The target was Norphogenetic protein.

Target sequence: MIEKIWEGRAVACVASGPSLTPGDCETIESARLPTVAVNSSWKAARFCEVIYAGDLAWWDGYGSEIDIDAERWTCTRQAARKHAINHHPVYGAYNSGMRAIQFAVARGASSIVLLGYDCSLSNGIHWHGEHDKSKNPDAGKVAAWFGQFAVAAGEARSAGCRVMNCSRETALTCFERASLHDALVSCLGG

Starting minibinder sequence: NKEAAEALIPKFMAFNEKYAHKMTMREYTKVYKPWRRELVGLEGGDVEKVIAENEAQEAEDELQ

A model of the two together, with the target as the first chain:
Amino acid sequence: MIEKIWEGRAVACVASGPSLTPGDCETIESARLPTVAVNSSWKAARFCEVIYAGDLAWWDGYGSEIDIDAERWTCTRQAARKHAINHHPVYGAYNSGMRAIQFAVARGASSIVLLGYDCSLSNGIHWHGEHDKSKNPDAGKVAAWFGQFAVAAGEARSAGCRVMNCSRETALTCFERASLHDALVSCLGG
Amino acid sequence: NKEAAEALIPKFMAFNEKYAHKMTMREYTKVYKPWRRELVGLEGGDVEKVIAENEAQEAEDELQ
């Protein structure tokens, strides 16, 4: 089901963390990176090839707003069936941000740059979809998200995929940090 | 028991930092589900709801 159409490529995964700027999006667009937008981040990254959202509730609430020609992907079988979108068949507890990384790895990406992956605990959840903006985030669930990212980091490493978190602010510690510029130089250099 | 619940979160974060990157998603999920259930129970939350959510996700995973 997942074809390795991104072998040898640098791929961008864009979430909605507050550190994401329009300039970041212009930069990855100009570099012509295949781009996965997490949840509603497609509104900032309208050039994305893929919109990835795991939750049925997100597709129910926001799927009809999509007015771009991106591929639509979910890890939830029920959402894929109900909305006639592509199914990424993966096991276990998830968040859409880590699923986007797993998806890019499954497509054979040689490197991934992360933007908007702030994942800050200090003022709530910054990169979740709109339906995940509760006033009272579950600290236990947030702790699980960090573990889910760590698993995805290990999977990427085992596949030979270099993941760089280019978010200017981030609580994630499991990925190499780089400025977007430096990451693109190293990924797209000759 | 709020004090026990508050103590459990840093322990799980330490586990994540040390071990999660060496685990498959299936292995991590087997650790995560009982940990989540214990935490909710210590917080006085709805453990039956967490169990039902875990079973529903397990059924979905088995169909993949």

All structures and binding outcomes described here were computed, not measured.

The first mutant, His21Lys in helix 1 of the binder, was predicted to be severely damaging. His21 had only grazed target residues Ala150, Gly154 and Arg157, yet with lysine the binder could not be placed reliably. A positive charge near Arg157 may have been unwelcome, although such light contacts hardly explained so large an effect. The starting design remained the incumbent, the best design so far.

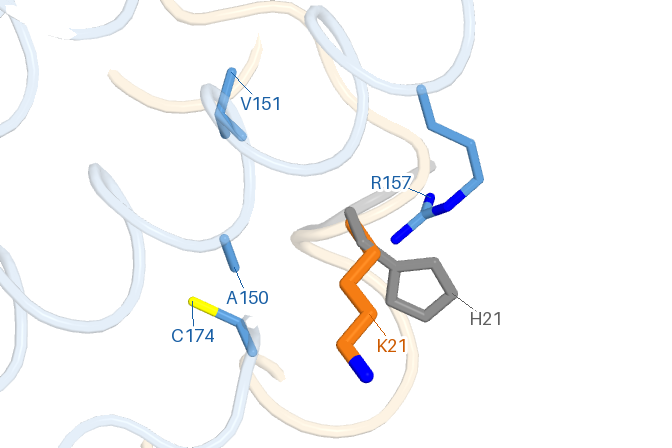
His21Lys is laid onto the earlier design's pose, with the old side chain in gray, the new in orange, and target Ala150, Val151, Arg157 and Cys174 in blue. Each close-up shows one of several predicted models, with close polar atoms joined by dashes; the description keeps to bonds found in a majority of the models.

Leu63Lys, at the end of helix 3, was computed to be favorable. Leucine had rested against target Arg77 and hydrogen-bonded to it through the binder's backbone. Lysine put a like charge beside that arginine, but binder Glu60 exchanged a hydrogen bond to the Arg77 backbone for a salt bridge with its side chain. The new pairing plausibly outweighed the repulsion, and Lys63 was carried forward.

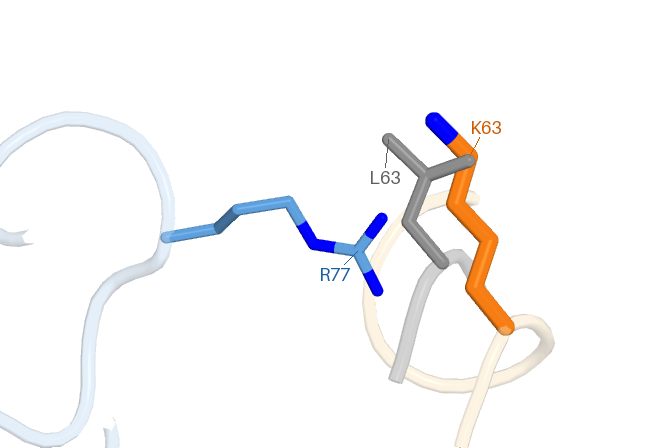
Leu63Lys is shown beside target Arg77.

In helix 2, Trp35Phe was predicted to be tolerated, with essentially no change. Tryptophan had lain against target Gly140 and Ala143, whereas the smaller phenylalanine made no lasting contact, which suggested that this packing contributed little. The incumbent kept Trp35.

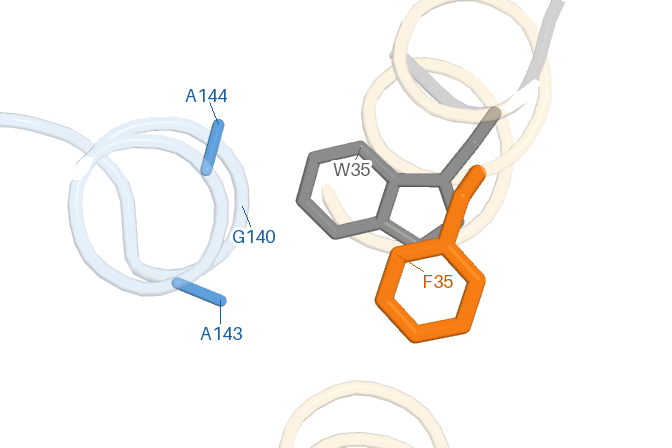
Trp35Phe is shown with target Gly140, Ala143 and Ala144.

Lengthening an acidic side chain in helix 3 with Asp61Glu was computed to be unfavorable, and the substitution was dropped. Both residues packed against target Tyr91 and hydrogen-bonded to the Gly92 backbone, so the differences lay elsewhere. Binder Thr29 gained a hydrogen bond to the target's Ala93 backbone but left Tyr91, binder Glu58 lost its hydrogen bond to Tyr91, and binder Trp35 lost contact with target Ala143. The extra methylene may have been accommodated at these residues' expense.

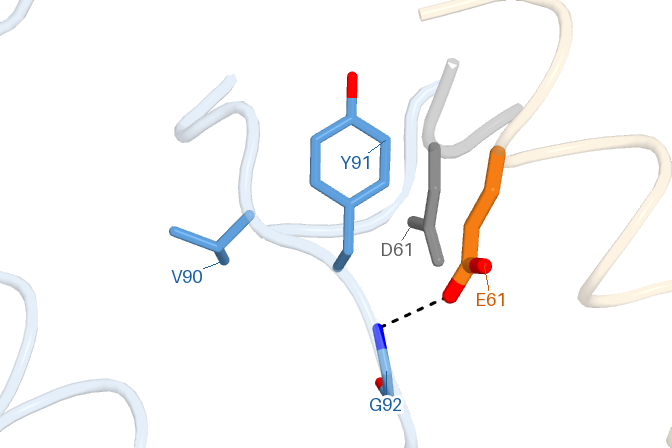
Asp61Glu is shown with target Val90, Tyr91 and Gly92.

The next mutant paired Met23Trp, in the loop after helix 1, with Glu58Leu in helix 3, and was predicted to be highly damaging. Met23 had just brushed target Val151, and Glu58 had hydrogen-bonded to target Tyr91. No dependable binding arrangement emerged, and neither substitution was kept. Added bulk in the loop or the loss of a polar partner for Tyr91 could have been responsible.

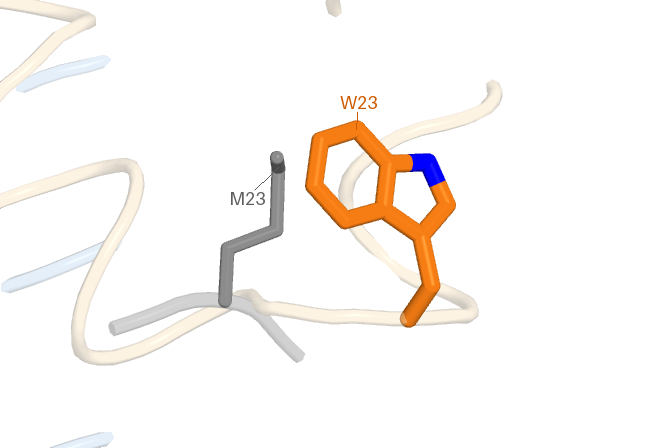
Met23Trp is laid onto the earlier design's pose, with no target residue near enough to draw.

Tyr28Trp, in helix 2, was predicted to be strongly advantageous. Tyrosine had packed against target Gly147 and Val151; tryptophan held those contacts and also reached Ala144 and Gln148, while binder Thr29 gained a hydrogen bond to the target's Ala93 backbone. Glycine and alanine leave a helix surface open to a broad ring, and the larger indole probably covered this patch more completely. This mutant became the incumbent.

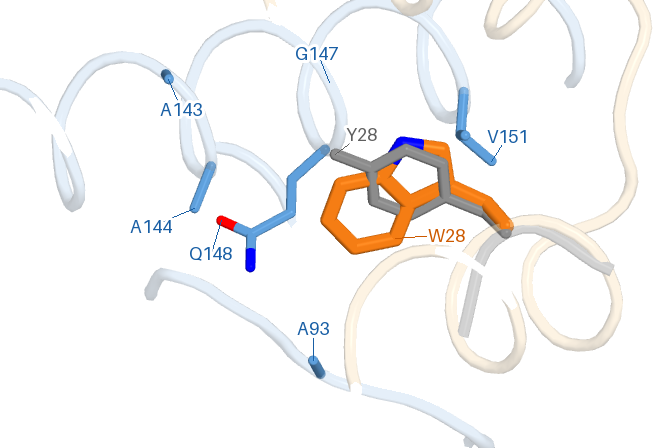
Tyr28Trp is shown with target Ala93, Ala143, Ala144, Gly147, Gln148 and Val151.

Removing a charge from helix 3 with Asp61Asn was computed to be unfavorable. Asparagine still lay against target Tyr91, but its hydrogen bond to the Gly92 backbone was absent, as was the bond from binder Thr29 to target Ala93. Aspartate appeared to support the polar contacts along this target loop better than its neutral counterpart, and it was retained.

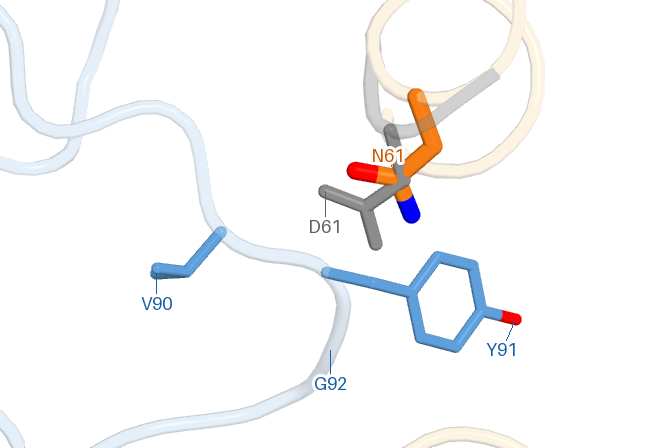
Asp61Asn is shown beside target Val90, Tyr91 and Gly92.

For Ala20Ser in helix 1, the computed effect was strongly unfavorable. The alanine methyl group had sat against target Gly147, and the serine mutant found no well-defined position on the target. A hydroxyl group is costly to bury without a hydrogen-bonding partner, which may have been the difficulty here. Ala20 stayed.

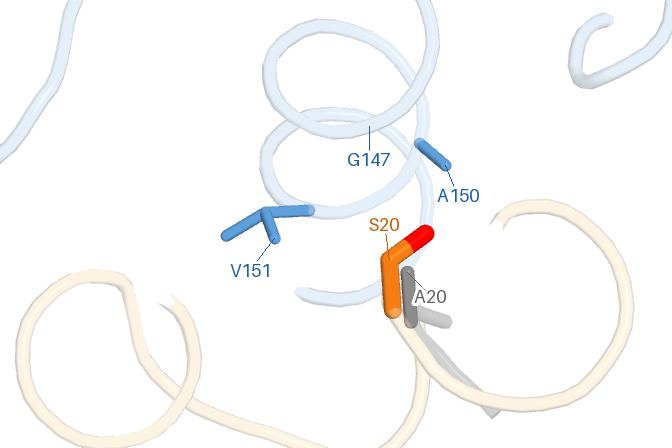
Ala20Ser is shown with target Gly147, Ala150 and Val151.

Together, Met25Glu and Trp28Ile in helix 2 were predicted to be severely damaging and were discarded. Met25 had contacted target Gly92, Met98 and Val151, while Trp28 had covered the target helix around Gly147. The mutant could not be positioned with confidence. Either a charge at a largely nonpolar site or the removal of the broad ring might have accounted for this.

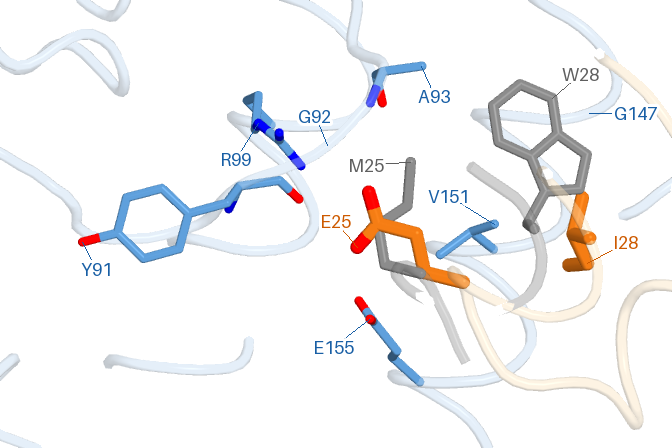
Met25Glu and Trp28Ile are shown with target Tyr91, Gly92, Ala93, Arg99, Gly147, Val151 and Glu155.

Another helix 2 pair, Lys33Arg and Trp35Tyr, was computed to be favorable. Lys33 had made no persistent contact, and arginine only skimmed target Gly92 and Ala93. Tyr35 replaced tryptophan's packing against target Gly140 and Ala143 with a hydrogen bond to the Gly140 backbone. Binder Glu60 also gained packing against target Arg77, although binder Glu58 lost its hold on target Tyr91. The tyrosine hydroxyl, which phenylalanine had lacked, offered a plausible explanation, but neither substitution was tested alone. Both entered the incumbent.

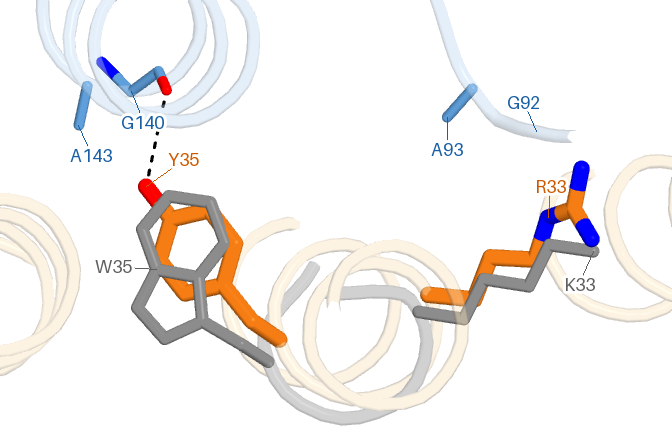
Trp35Tyr and Lys33Arg are shown with target Gly92, Ala93, Gly140 and Ala143.

On its own, Trp28Ile was predicted to be highly damaging. Where tryptophan had spanned target Ala144, Gly147, Gln148 and Val151, isoleucine yielded no credible complex. Hydrophobicity alone seemed insufficient, presumably because a short, branched side chain could not cover the same surface. The incumbent was unchanged.

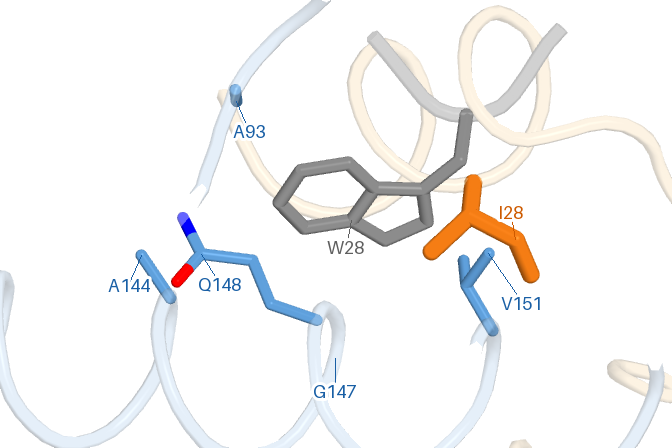
Trp28Ile is shown with target Ala93, Ala144, Gly147, Gln148 and Val151.

Combining the reversion Trp28Tyr with Val50Ala in helix 3 was computed to be strongly unfavorable, and both were set aside. Tyrosine still touched target Gly147, Gln148 and Val151, but hydrogen-bonded to the Ala144 backbone instead of packing against that residue. Binder position 50 made no sustained target contact in either form. Loss of the indole was the likelier cause, although the smaller alanine might also have loosened the binder's own fold.

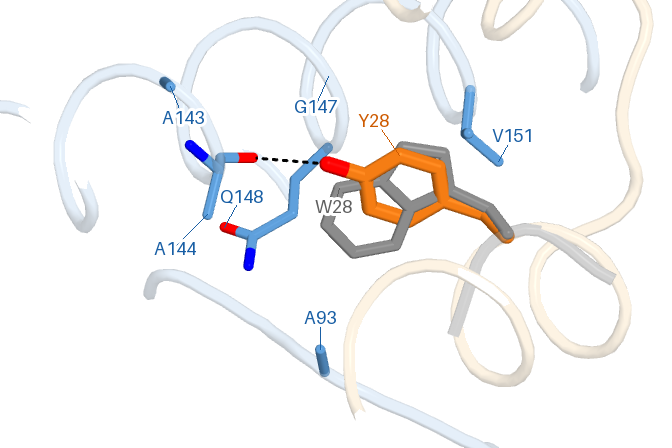
Trp28Tyr is shown with target Ala93, Ala143, Ala144, Gly147, Gln148 and Val151.

Ile9Val and Ala20Gly each removed one carbon from helix 1, and their joint effect was predicted to be highly damaging. Ile9 had rested on target Ala139 and Gly140, and Ala20 on target Gly147; with both shortened, the binder's placement became uncertain. The smaller residues may have left gaps against the target helix, and glycine could also have destabilized the binder's helix. Their separate contributions were unknown, and neither was adopted.

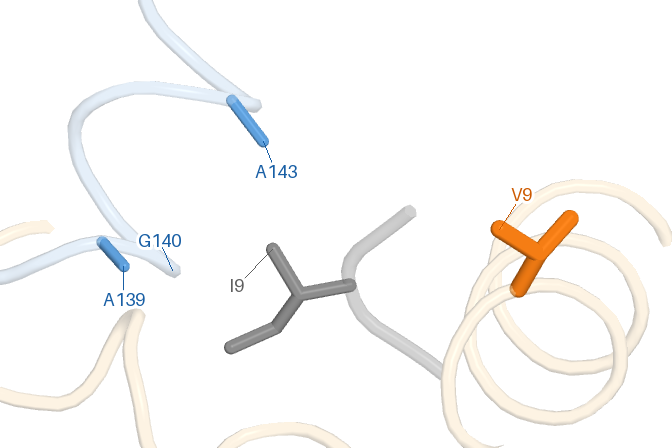
Ile9Val is laid onto the earlier design's pose, beside target Ala139, Gly140 and Ala143.

When Trp28Tyr was joined by Asp61Asn, the mutant was predicted to be severely damaging. The ring's contacts shrank to target Gly147 and Val151. Asn61 kept its packing against target Tyr91 and, this time, the hydrogen bond to Gly92, so asparagine did not invariably break that bond. Binder Thr29 lost its packing against target Gly92 and its bond to Ala93, and binder Ile9 lost touch with target Gly140. Binder Arg36 gained a salt bridge with target Asp138 and packing against Gly140 and Lys141, apparently too little to compensate. The incumbent stood.

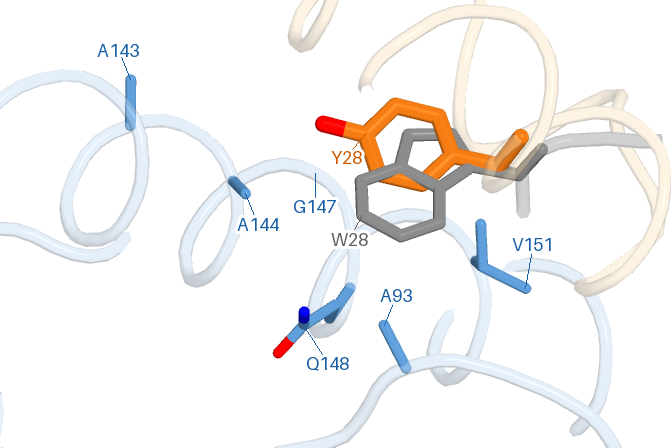
Trp28Tyr is shown among target Ala93, Ala143, Ala144, Gly147, Gln148 and Val151.

Asn16His, in helix 1, was computed to be strongly unfavorable. Histidine preserved asparagine's hydrogen bond to the target's Ala143 backbone and its packing against Gly147, and added a contact with Phe146, but binder Ala20 parted from Gly147. The bulkier ring may have kept the two helices from seating closely. Asn16 was retained.

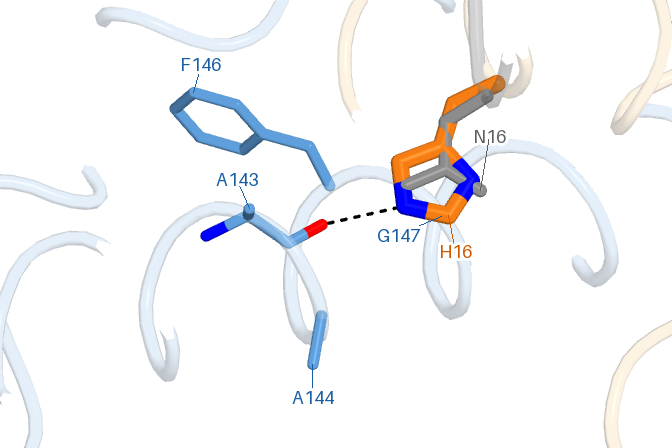
Asn16His is shown with target Ala143, Ala144, Phe146 and Gly147.

Met25Ile with Asp61Ser was predicted to be damaging. Methionine had reached target Gly92, Ala93, Met98 and Val151, whereas isoleucine touched only Tyr91 and Val151. Serine stayed against target Tyr91 but lacked aspartate's hydrogen bond to Gly92. Binder Glu58 regained its contacts with Tyr91, while binder Gln64 left target Val90. Either shorter side chain could have weakened the fit to this loop, and neither was carried forward.

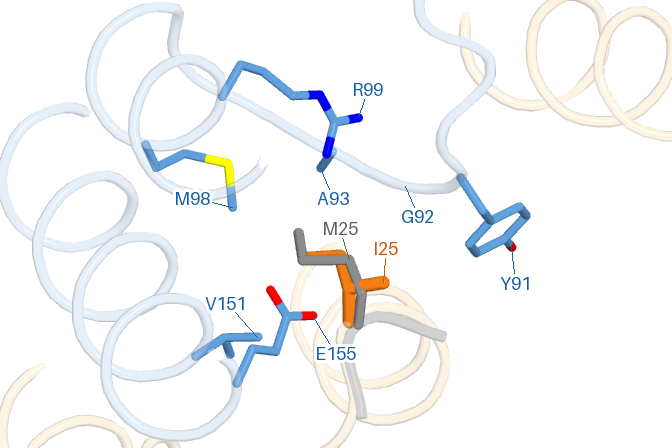
Met25Ile is shown with target Tyr91, Gly92, Ala93, Met98, Arg99, Val151 and Glu155.

The best design overall therefore carried Tyr28Trp, Lys33Arg, Trp35Tyr and Leu63Lys. Relative to the start, this combination was predicted to be strongly advantageous, and its interface was modelled with confidence.

Final minibinder sequence: NKEAAEALIPKFMAFNEKYAHKMTMREWTKVYRPYRRELVGLEGGDVEKVIAENEAQEAEDEKQ

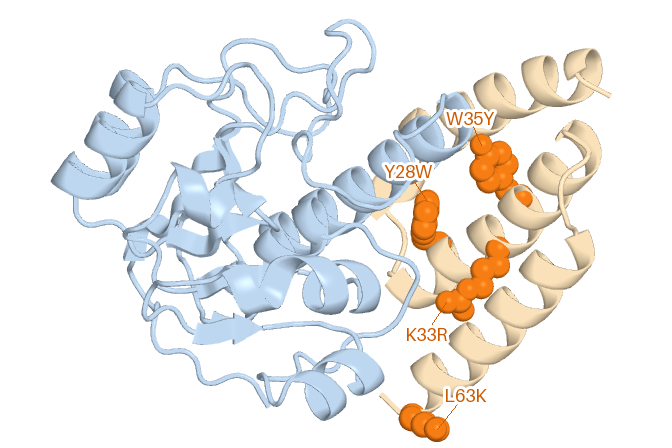
The final complex is shown with the target in pale blue, the binder in pale orange, and the side chains that differ from the start as orange spheres.

The predictions favored a binder that closely covered the glycine- and alanine-rich target helix from Ala139 to Val151. The clearest preference was for tryptophan at binder position 28, where tyrosine and isoleucine were both far less favorable. In helix 1, the predictions preferred a compact asparagine to histidine at 16 and a small, nonpolar alanine to serine at 20, and they disfavored trimming Ile9 and Ala20 together. Tyrosine at 35, introduced along with Arg33, added a hydrogen bond to the target's backbone.

Along the target loop from Tyr91 to Ala93, the favored binder offered a long, nonpolar methionine at 25, a hydrogen-bonding threonine at 29, and aspartate at 61 rather than glutamate or asparagine. At the edge of the site, acidic binder Glu60 paired with target Arg77 once position 63 was lysine. The predictions argued against lysine at binder position 21 and, less certainly because they were tested only in pairs, against tryptophan at 23, glutamate or isoleucine at 25, leucine at 58 and serine at 61.